# Reading a Mixed-Charge Helical Surface: A Minibinder against SufBD

This site sets a mixed chemical problem. Greasy and aromatic side chains (Tyr20, Tyr53, Ile91, Met130, Leu133) sit among positive ones (Lys17, Arg94, Lys98, Lys127, Lys136), with acidic Asp15 and Asp16 at one edge. A binder must cover the first group, pair with the second and avoid crowding the third with negative charge.

The target is the SufBD protein, and the binder is a 90-residue minibinder. All structures and outcomes here are computed, not measured: they rest on a model's own judgment of each interface.

Target, SufBD protein: MENITELIEKLYSKDDKAAYKALQLLEAESEKSNDVYKFFDRFVELIEDSNSYRRTRGIILIAVNAKWDTENKIDEIIDEYLKHILDEKPITSRQCIKVLPNIAKYKPELVEYITEALRKADTKIYKDSMQALVYKDIISALKKIN

Starting design, our first reference: NKRLKKAVQIIKSMLQNDEPIDDGTFFRVVADADDDDDDDDEDFEDVIDYILDLIQNNVDRGKILAVLDSVDVDDISDEELLKYLKKRFA

Co-folded model of the target and the binder:
Amino acid sequence: MENITELIEKLYSKDDKAAYKALQLLEAESEKSNDVYKFFDRFVELIEDSNSYRRTRGIILIAVNAKWDTENKIDEIIDEYLKHILDEKPITSRQCIKVLPNIAKYKPELVEYITEALRKADTKIYKDSMQALVYKDIISALKKIN
Amino acid sequence: NKRLKKAVQIIKSMLQNDEPIDDGTFFRVVADADDDDDDDDEDFEDVIDYILDLIQNNVDRGKILAVLDSVDVDDISDEELLKYLKKRFA
Repeated sequence: MENITELIEKLYSKDDKAAYKALQLLEAESEKSNDVYKFFDRFVELIEDSNSYRRTRGIILIAVNAKWDTENKIDEIIDEYLKHILDEKPITSRQCIKVLPNIAKYKPELVEYITEALRKADTKIYKDSMQALVYKDIISALKKIN
Repeated sequence: NKRLKKAVQIIKSMLQNDEPIDDGTFFRVVADADDDDDDDDEDFEDVIDYILDLIQNNVDRGKILAVLDSVDVDDISDEELLKYLKKRFA
């Protein structure tokens, strides 16, 4: 297996196939150990990227490492993370919403904060075709958290 | 609209083979549809996401396939396809 640093660099690749493969490998390692968690600051950089796929990859990797967040790094950046509930791109919004229950599971101190952000989200910023999908995801996430 | 055509063909194949989908399927489809042109239409991602959501909500796969077969993807924009899908499945 490529080392974790090489995999993280591939998350920035314009080659979506290489980036997707790297994401899969990083997720799998995150299930087994806290080795990927040690690169948390790189995922924070990803969620600030102008590219929606890079933002989504960072959002996912932060969430799958919630169980390892003994340093409470998620707590420190939660305001920036929750902005992606209404990300500019609907696909990133939906992925953020879908993984929030996992963060709530391992970070009970953040549950009310996450819940409030989900309830306040106004999906009217999206075109008609996507509003219902995002709204449905919000409702589903609220059910899973509560 | 090469990338959309590739992505739609990948999804049609998944439907024909009765393949399961999950939360990672979106990224697999866009990765496999990657093309030299790299033109991401604003609505490309929304089209793919909408179709996968239909599948995930157990909309009849035969109906989805028939609707996708009824459209000439080369002659339709991503926005037009998205509106057509919403009209057919709303």

## The Ile91 and Arg94 surface

The first candidate carries F26Y, R28Y and D49A. In the reference, binder Phe26 (helix 2) covers target Ile91, Arg28 lies against Tyr20, and Asp49 (helix 3) pairs with Arg94 while touching Ile91 and Met130. Carrying these replacements, the candidate is probably a weaker binder than the reference, which stays. The model settles on no clear placement for the new side chains. Ala49 has no charge to offer Arg94, a likely part of the loss, though three changes came together.

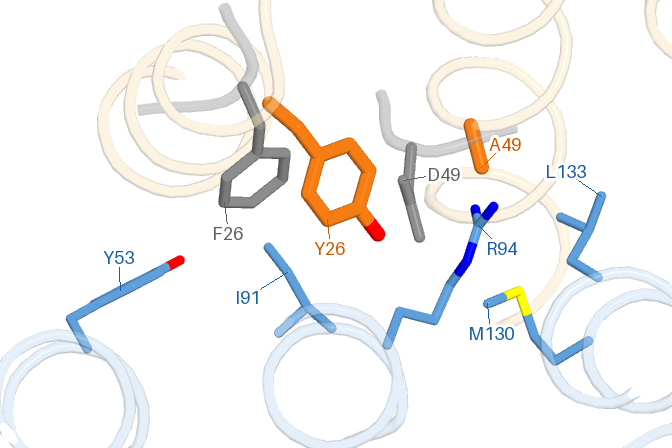
Close-up of F26Y and D49A near target Tyr53, Ile91, Arg94, Met130 and Leu133, with the old side chains gray, the new ones orange and the target's residues blue. Only one of the repeated predictions is pictured each time, with dashes for its possible hydrogen bonds; the description keeps to bonds found in a majority of the models.

The next candidate combines F27M, E45R and D49N. Phe27 sits among target Tyr20, Tyr53, Thr56 and Gln95; Glu45 hydrogen-bonds to Tyr53; Asp49 is as before. In this binder, the three replacements are predicted to reduce binding, and the reference is kept. The new contacts are unresolved. Methionine is not aromatic, which may suit the tyrosines less well, but the trial cannot separate its effect from the others.

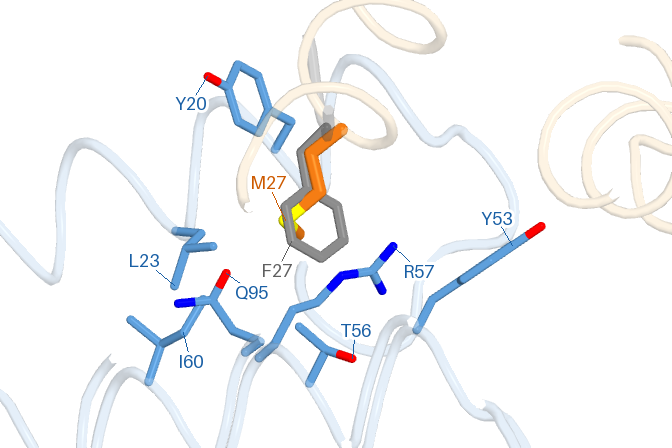
Close-up of F27M with target Tyr20, Tyr53, Thr56 and Gln95 among the residues drawn.

Now take R3H, D32E and D49K. Arg3 (helix 1) forms a salt bridge with target Asp16, Asp32 only grazes Lys17, and Asp49 holds Arg94. If we introduce this set, what we should see, by prediction, is looser binding; the reference does not change. No reliable contacts emerge for the new residues. Lys49 would bring positive charge towards Arg94, a plausible source of repulsion.

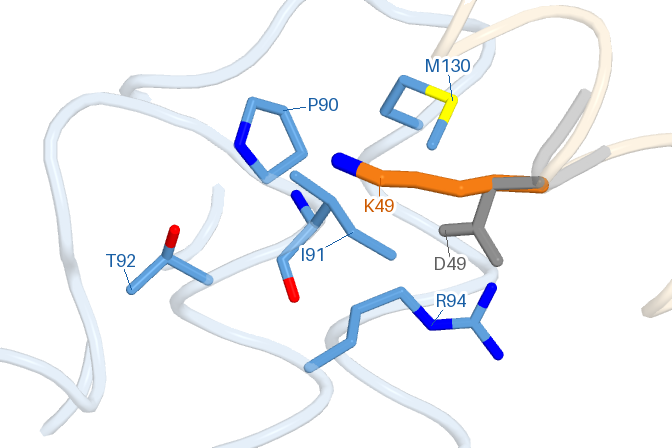
Close-up of D49K, the variant laid onto the earlier design's pose, with target Ile91, Arg94 and Met130 among the residues drawn.

Another candidate has D23T, F26L and D34A. Asp23, in the loop before helix 2, lies at the margin of Gln95 and Lys98; Phe26 covers Ile91; Asp34 sits uncomfortably near Asp16, negative beside negative. With these replacements, the binder is expected to bind less tightly, so the reference stands. The modelled interface is too uncertain to show why. Removing Asp34's charge does not rescue the set.

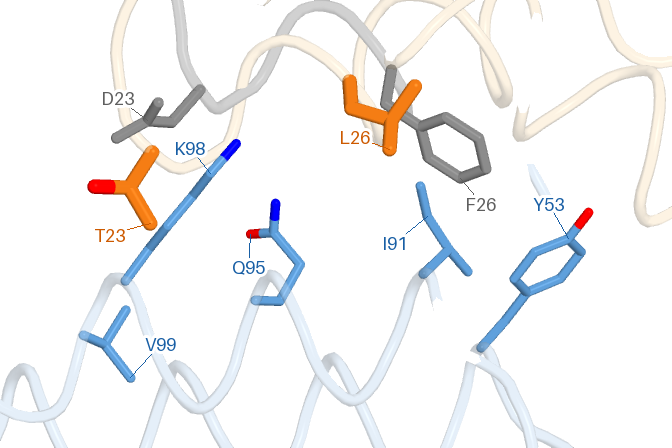
Close-up of D23T and F26L with target Tyr53, Ile91, Gln95 and Lys98 among the residues drawn.

## The Lys127 edge and the Tyr53 face

This candidate brings F26E, D43T and K86M. Phe26 covers Ile91, Asp43 (helix 3) forms a salt bridge with Lys127, and Lys86 (helix 5) rests on Ser129. Carrying them, the candidate is probably a weaker binder than the reference, which we retain. The new side chains have no dependable placement. Glu26 puts a charge where a greasy ring met Ile91, and that probably hurts, alongside any effect of the other two.

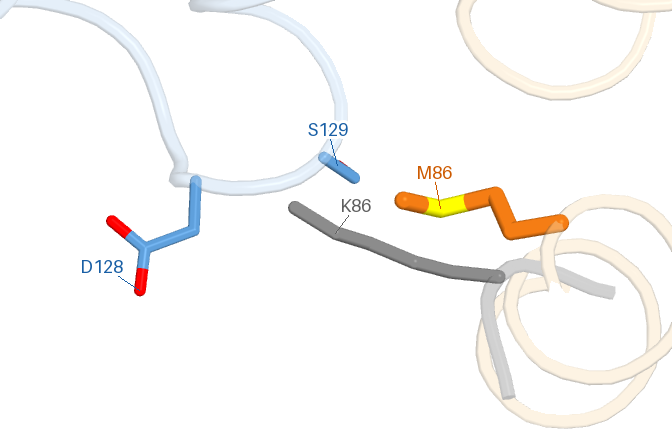
Close-up of K86M beside target Asp128 and Ser129.

R3L, F26Y and R28F come next. The old residues are Arg3, paired with Asp16; Phe26, on Ile91; and Arg28, against Tyr20. In this binder, the trio is predicted to reduce binding, and the reference remains. The model gives no trustworthy view of the replacements. Leu3 cannot pair with Asp16, one possible cost among three.

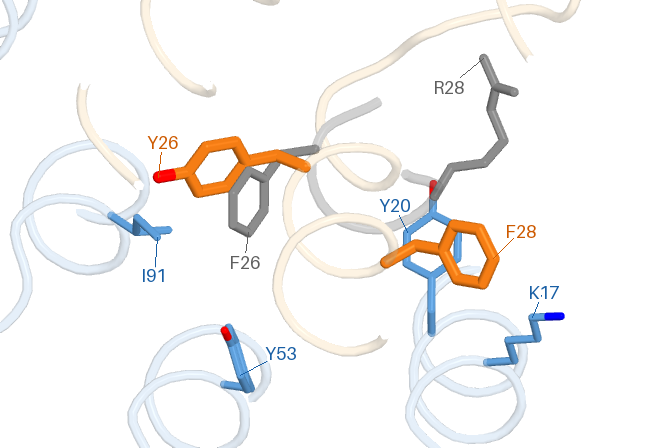
Close-up of F26Y and R28F with target Lys17, Tyr20, Tyr53 and Ile91.

A single replacement follows: E45L. Glu45 both hydrogen-bonds to and lies against target Tyr53. If we introduce E45L, the predicted result is looser binding, and the reference holds. Leu45's own contacts are not resolved, but here the effect belongs to one position. Leucine has no polar group to replace the lost hydrogen bond, which likely explains it.

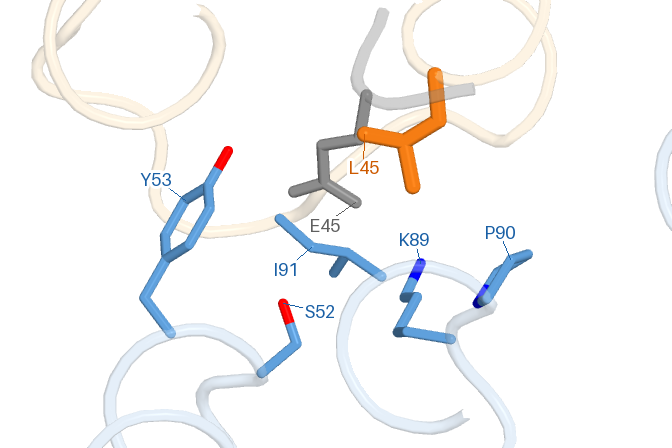
Close-up of E45L with target Ser52, Tyr53 and Ile91 among the residues drawn.

## The Ser129 end and the middle of helix 3

Consider D38E, D43E and K86Y. Asp38 (loop) has no lasting target contact, Asp43 pairs with Lys127, and Lys86 touches Ser129. With these replacements, the binder is expected to bind far more tightly, and it becomes the new reference. Glu43 keeps the Lys127 salt bridge, and Tyr86 covers Asp128 as well as Ser129. Elsewhere, Asp23 gains a salt bridge with Lys98, and Asp34 hydrogen-bonds to the backbone of Asp16. Tyrosine's larger surface may help, but the gain belongs to the set.

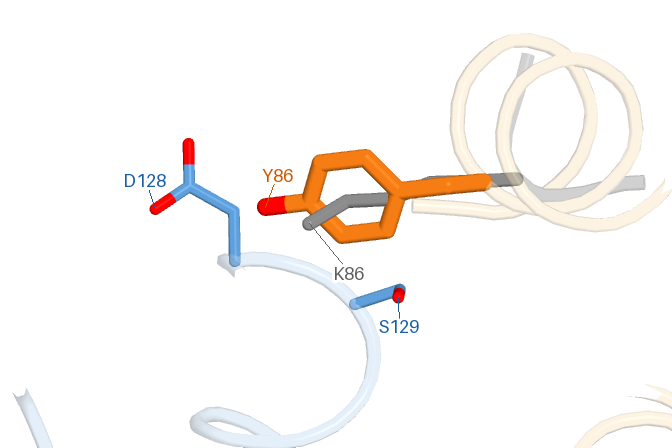
Close-up of K86Y beside target Asp128 and Ser129.

Y50F is tested alone. Tyr50 (helix 3) lies against target Ser129 and Leu133. Carrying Y50F, the candidate is probably no different a binder from the reference, which we keep. Phe50 still covers Leu133 but leaves Ser129, and Phe27 loses Gln95. The ring seems to matter here more than its hydroxyl.

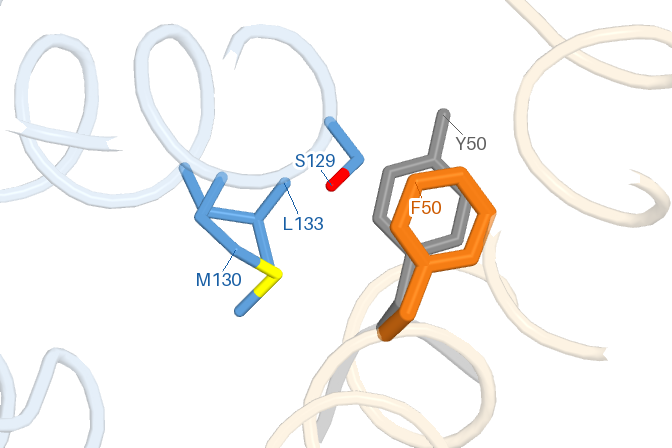
Close-up of Y50F with target Ser129, Met130 and Leu133.

Next come F26L, A31P and D49E. In this reference Phe26 touches Tyr53 and Ile91, Ala31 (helix 2) lies on Lys17 and Tyr20, and Asp49 pairs with Arg94 beside Ile91 and Met130. In this binder, the set is predicted to reduce binding greatly, so the reference is unchanged. The whole pose shifts. Leu26 loses Tyr53, Pro31 loses its contacts, and Glu49 keeps Arg94 but not Ile91 or Met130. Proline fits poorly inside a helix, a likely contributor.

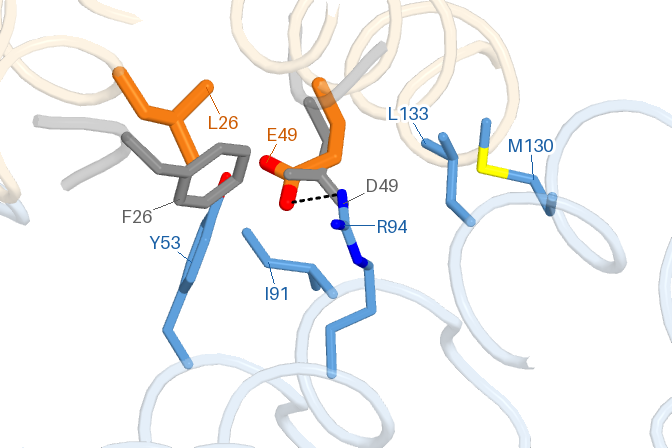
Close-up of F26L and D49E with target Tyr53, Ile91, Arg94, Met130 and Leu133.

## The Ser52 corner and the Lys14 loop

E45Q is another single replacement. Glu45 now hydrogen-bonds to both Ser52 and Tyr53 and lies on Tyr53. If we introduce E45Q, the model leads us to expect tighter binding, and this candidate becomes the reference. Gln45 keeps the Ser52 hydrogen bond, gives up the one to Tyr53 and adds contact with Ile91. A side chain that is polar but uncharged may suit this mixed spot.

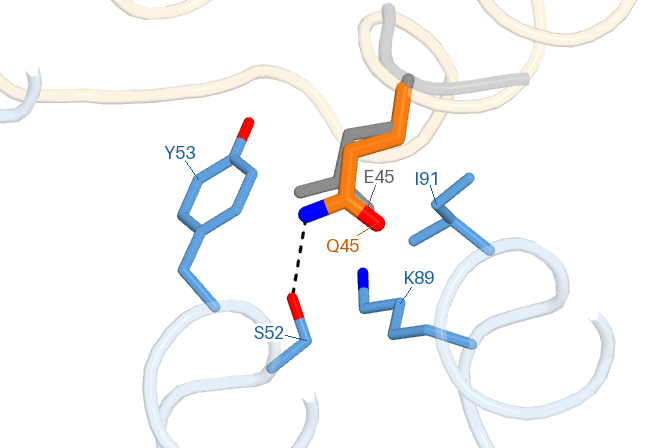
Close-up of E45Q with target Ser52, Tyr53, Lys89 and Ile91.

The following candidate carries D37T, E38G and D46N. Asp37 and Glu38 (loop) have no lasting contact, while Asp46 (helix 3) pairs with Lys127 and touches Pro90 and Met130. With these replacements, the binder is expected to bind more tightly, and it takes over as the reference. The backbone of Gly38 now hydrogen-bonds to the Lys14 backbone and to Asn51, and Asp40 reaches Ser52. Asn46 keeps only Met130, and Arg3 loses Asp16. Small glycine may let the loop come close, though the trial does not isolate it.

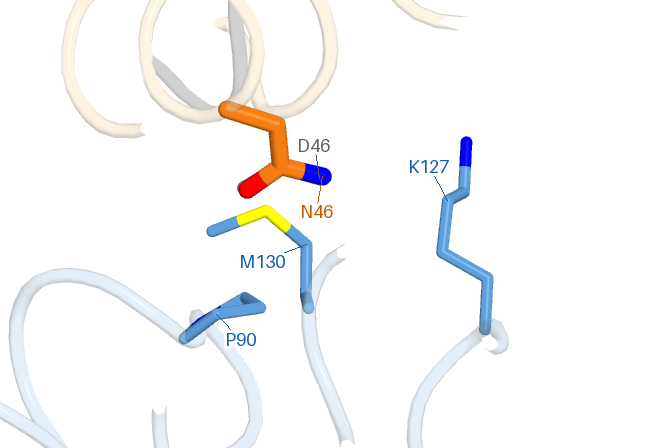
Close-up of D46N with target Pro90, Lys127 and Met130.

## The Lys98 corner and the helix 2 and 3 contacts

D23L stands alone. Asp23 pairs with Lys98 and, through its backbone, hydrogen-bonds to Gln95. Carrying D23L, the candidate is probably a weaker binder than the reference, which remains. Leu23 still touches Lys98, but the salt bridge and the backbone hydrogen bond are gone. Loss of the negative charge is the likely reason.

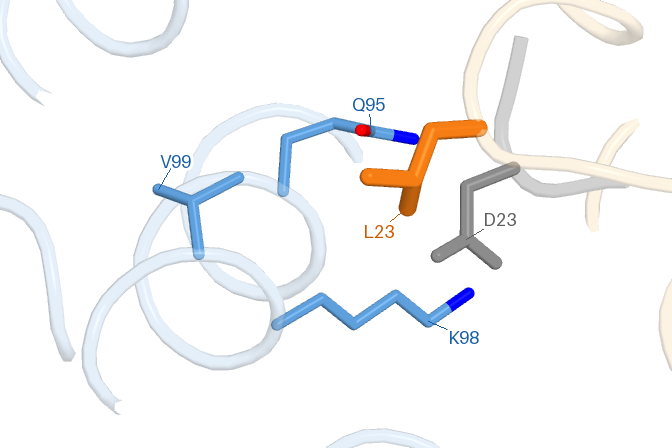
Close-up of D23L with target Gln95, Lys98 and Val99.

We turn to T37D, E43S and Q45E. Thr37 just grazes Lys14, Glu43 pairs with Lys127, and Gln45 hydrogen-bonds to Ser52 while covering Tyr53 and Ile91. In this binder, the three replacements are predicted to reduce binding sharply, so the reference is kept. Ser43 touches nothing lastingly, although binder Glu79 picks up Lys127. Glu45 hydrogen-bonds to both Ser52 and Tyr53, so an extra hydrogen bond does not save the set. The uncharged Ser43 may be part of the cost.

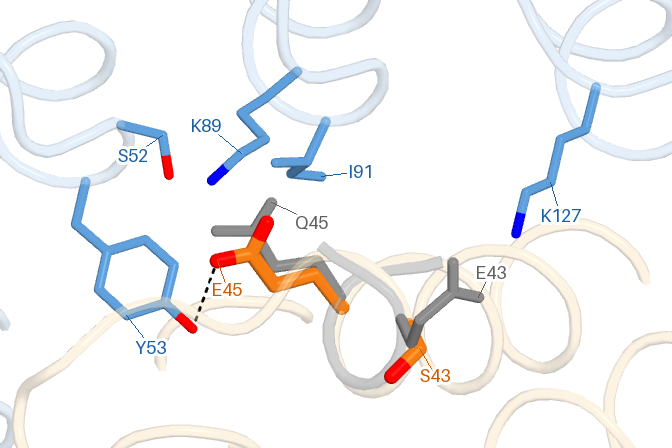
Close-up of E43S and Q45E with target Ser52, Tyr53, Ile91 and Lys127 among the residues drawn.

This candidate has F27Y, N46R and D49N. Phe27 sits among Tyr20, Tyr53 and Thr56, Asn46 touches Met130, and Asp49 pairs with Arg94 and touches Ile91. If we introduce them, the predicted result is much looser binding, and the reference stays. Tyr27 hydrogen-bonds to Arg57 but leaves Tyr53, Asn49 keeps only a hydrogen bond to Arg94, and Arg46 lies near Lys127. That last meeting of like charges probably hurts, but the blame is shared.

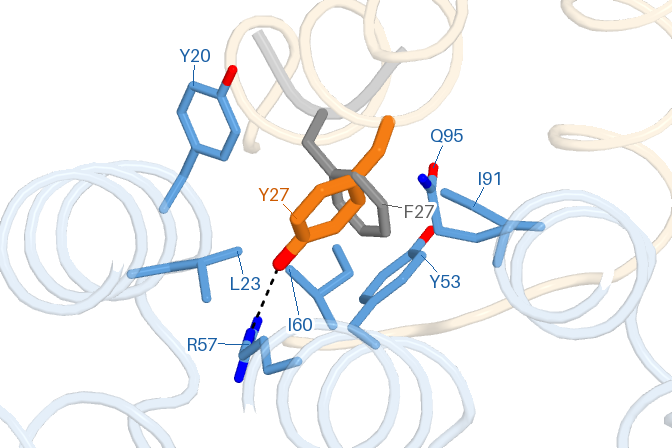
Close-up of F27Y with target Tyr20, Tyr53, Arg57 and Ile91 among the residues drawn.

Finally, D35N. Asp35 (loop) only skirts Lys14 and Asp16. With D35N, the binder is expected to bind just as tightly, and the reference is not replaced. Asn35 now rests on Asp16 and Tyr53, but Asp32 loses its salt bridge with Lys17. These changes may offset each other.

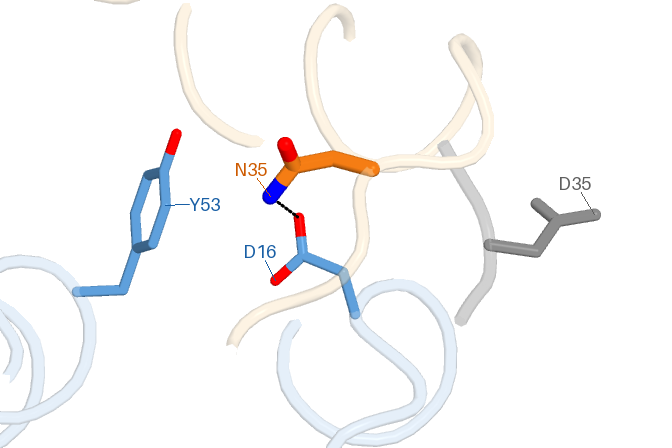
Close-up of D35N, the old binder laid onto the new pose, with target Asp16 and Tyr53.

The best design overall is therefore the one carrying D37T, D38G, D43E, E45Q, D46N and K86Y relative to the start, and it is predicted to bind far better than that start.

Final design: NKRLKKAVQIIKSMLQNDEPIDDGTFFRVVADADDDTGDDDEEFQNVIDYILDLIQNNVDRGKILAVLDSVDVDDISDEELLKYLYKRFA

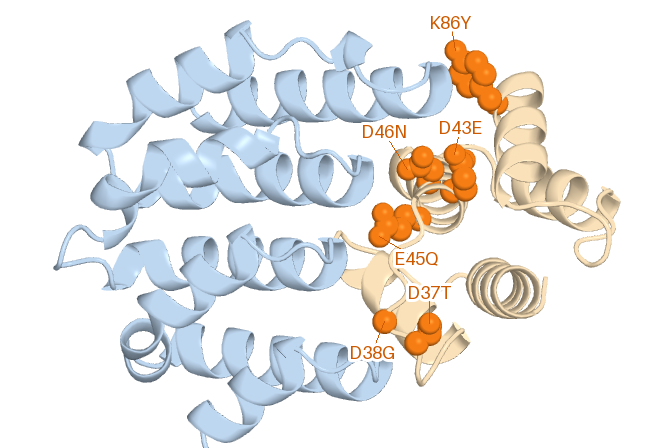
The whole final complex, target pale blue and binder pale orange, with side chains that differ from the start as orange spheres.

## What this target wants from a binder

The predictions favor aromatic rings at binder positions 26 and 27, facing target Ile91, Tyr20 and Tyr53. Every replacement there lost, phenylalanine to tyrosine included, but always in company. Position 50 also suits a ring, with or without a hydroxyl.

They favor negative charge opposite the target's positive residues: Asp23 for Lys98, supported by a single replacement; Asp49 for Arg94; and an acid at 43 for Lys127. At 49, alanine, asparagine, lysine and even glutamate all sat in losing sets, so length may matter as well as charge.

Position 45 favors glutamine. Leucine loses on its own, and arginine loses in a set. Tyrosine at 86 and a compact glycine at 38 belong to winning sets, so their separate worth is unproven.

Not every salt bridge needs defending: those of Arg3 with Asp16 and Asp46 with Lys127 vanish in a candidate that is predicted to improve. What the predictions advise against is positive charge near Arg94 or Lys127, a charged residue in place of Phe26, and proline within helix 2, with the caution that each was seen only alongside other changes.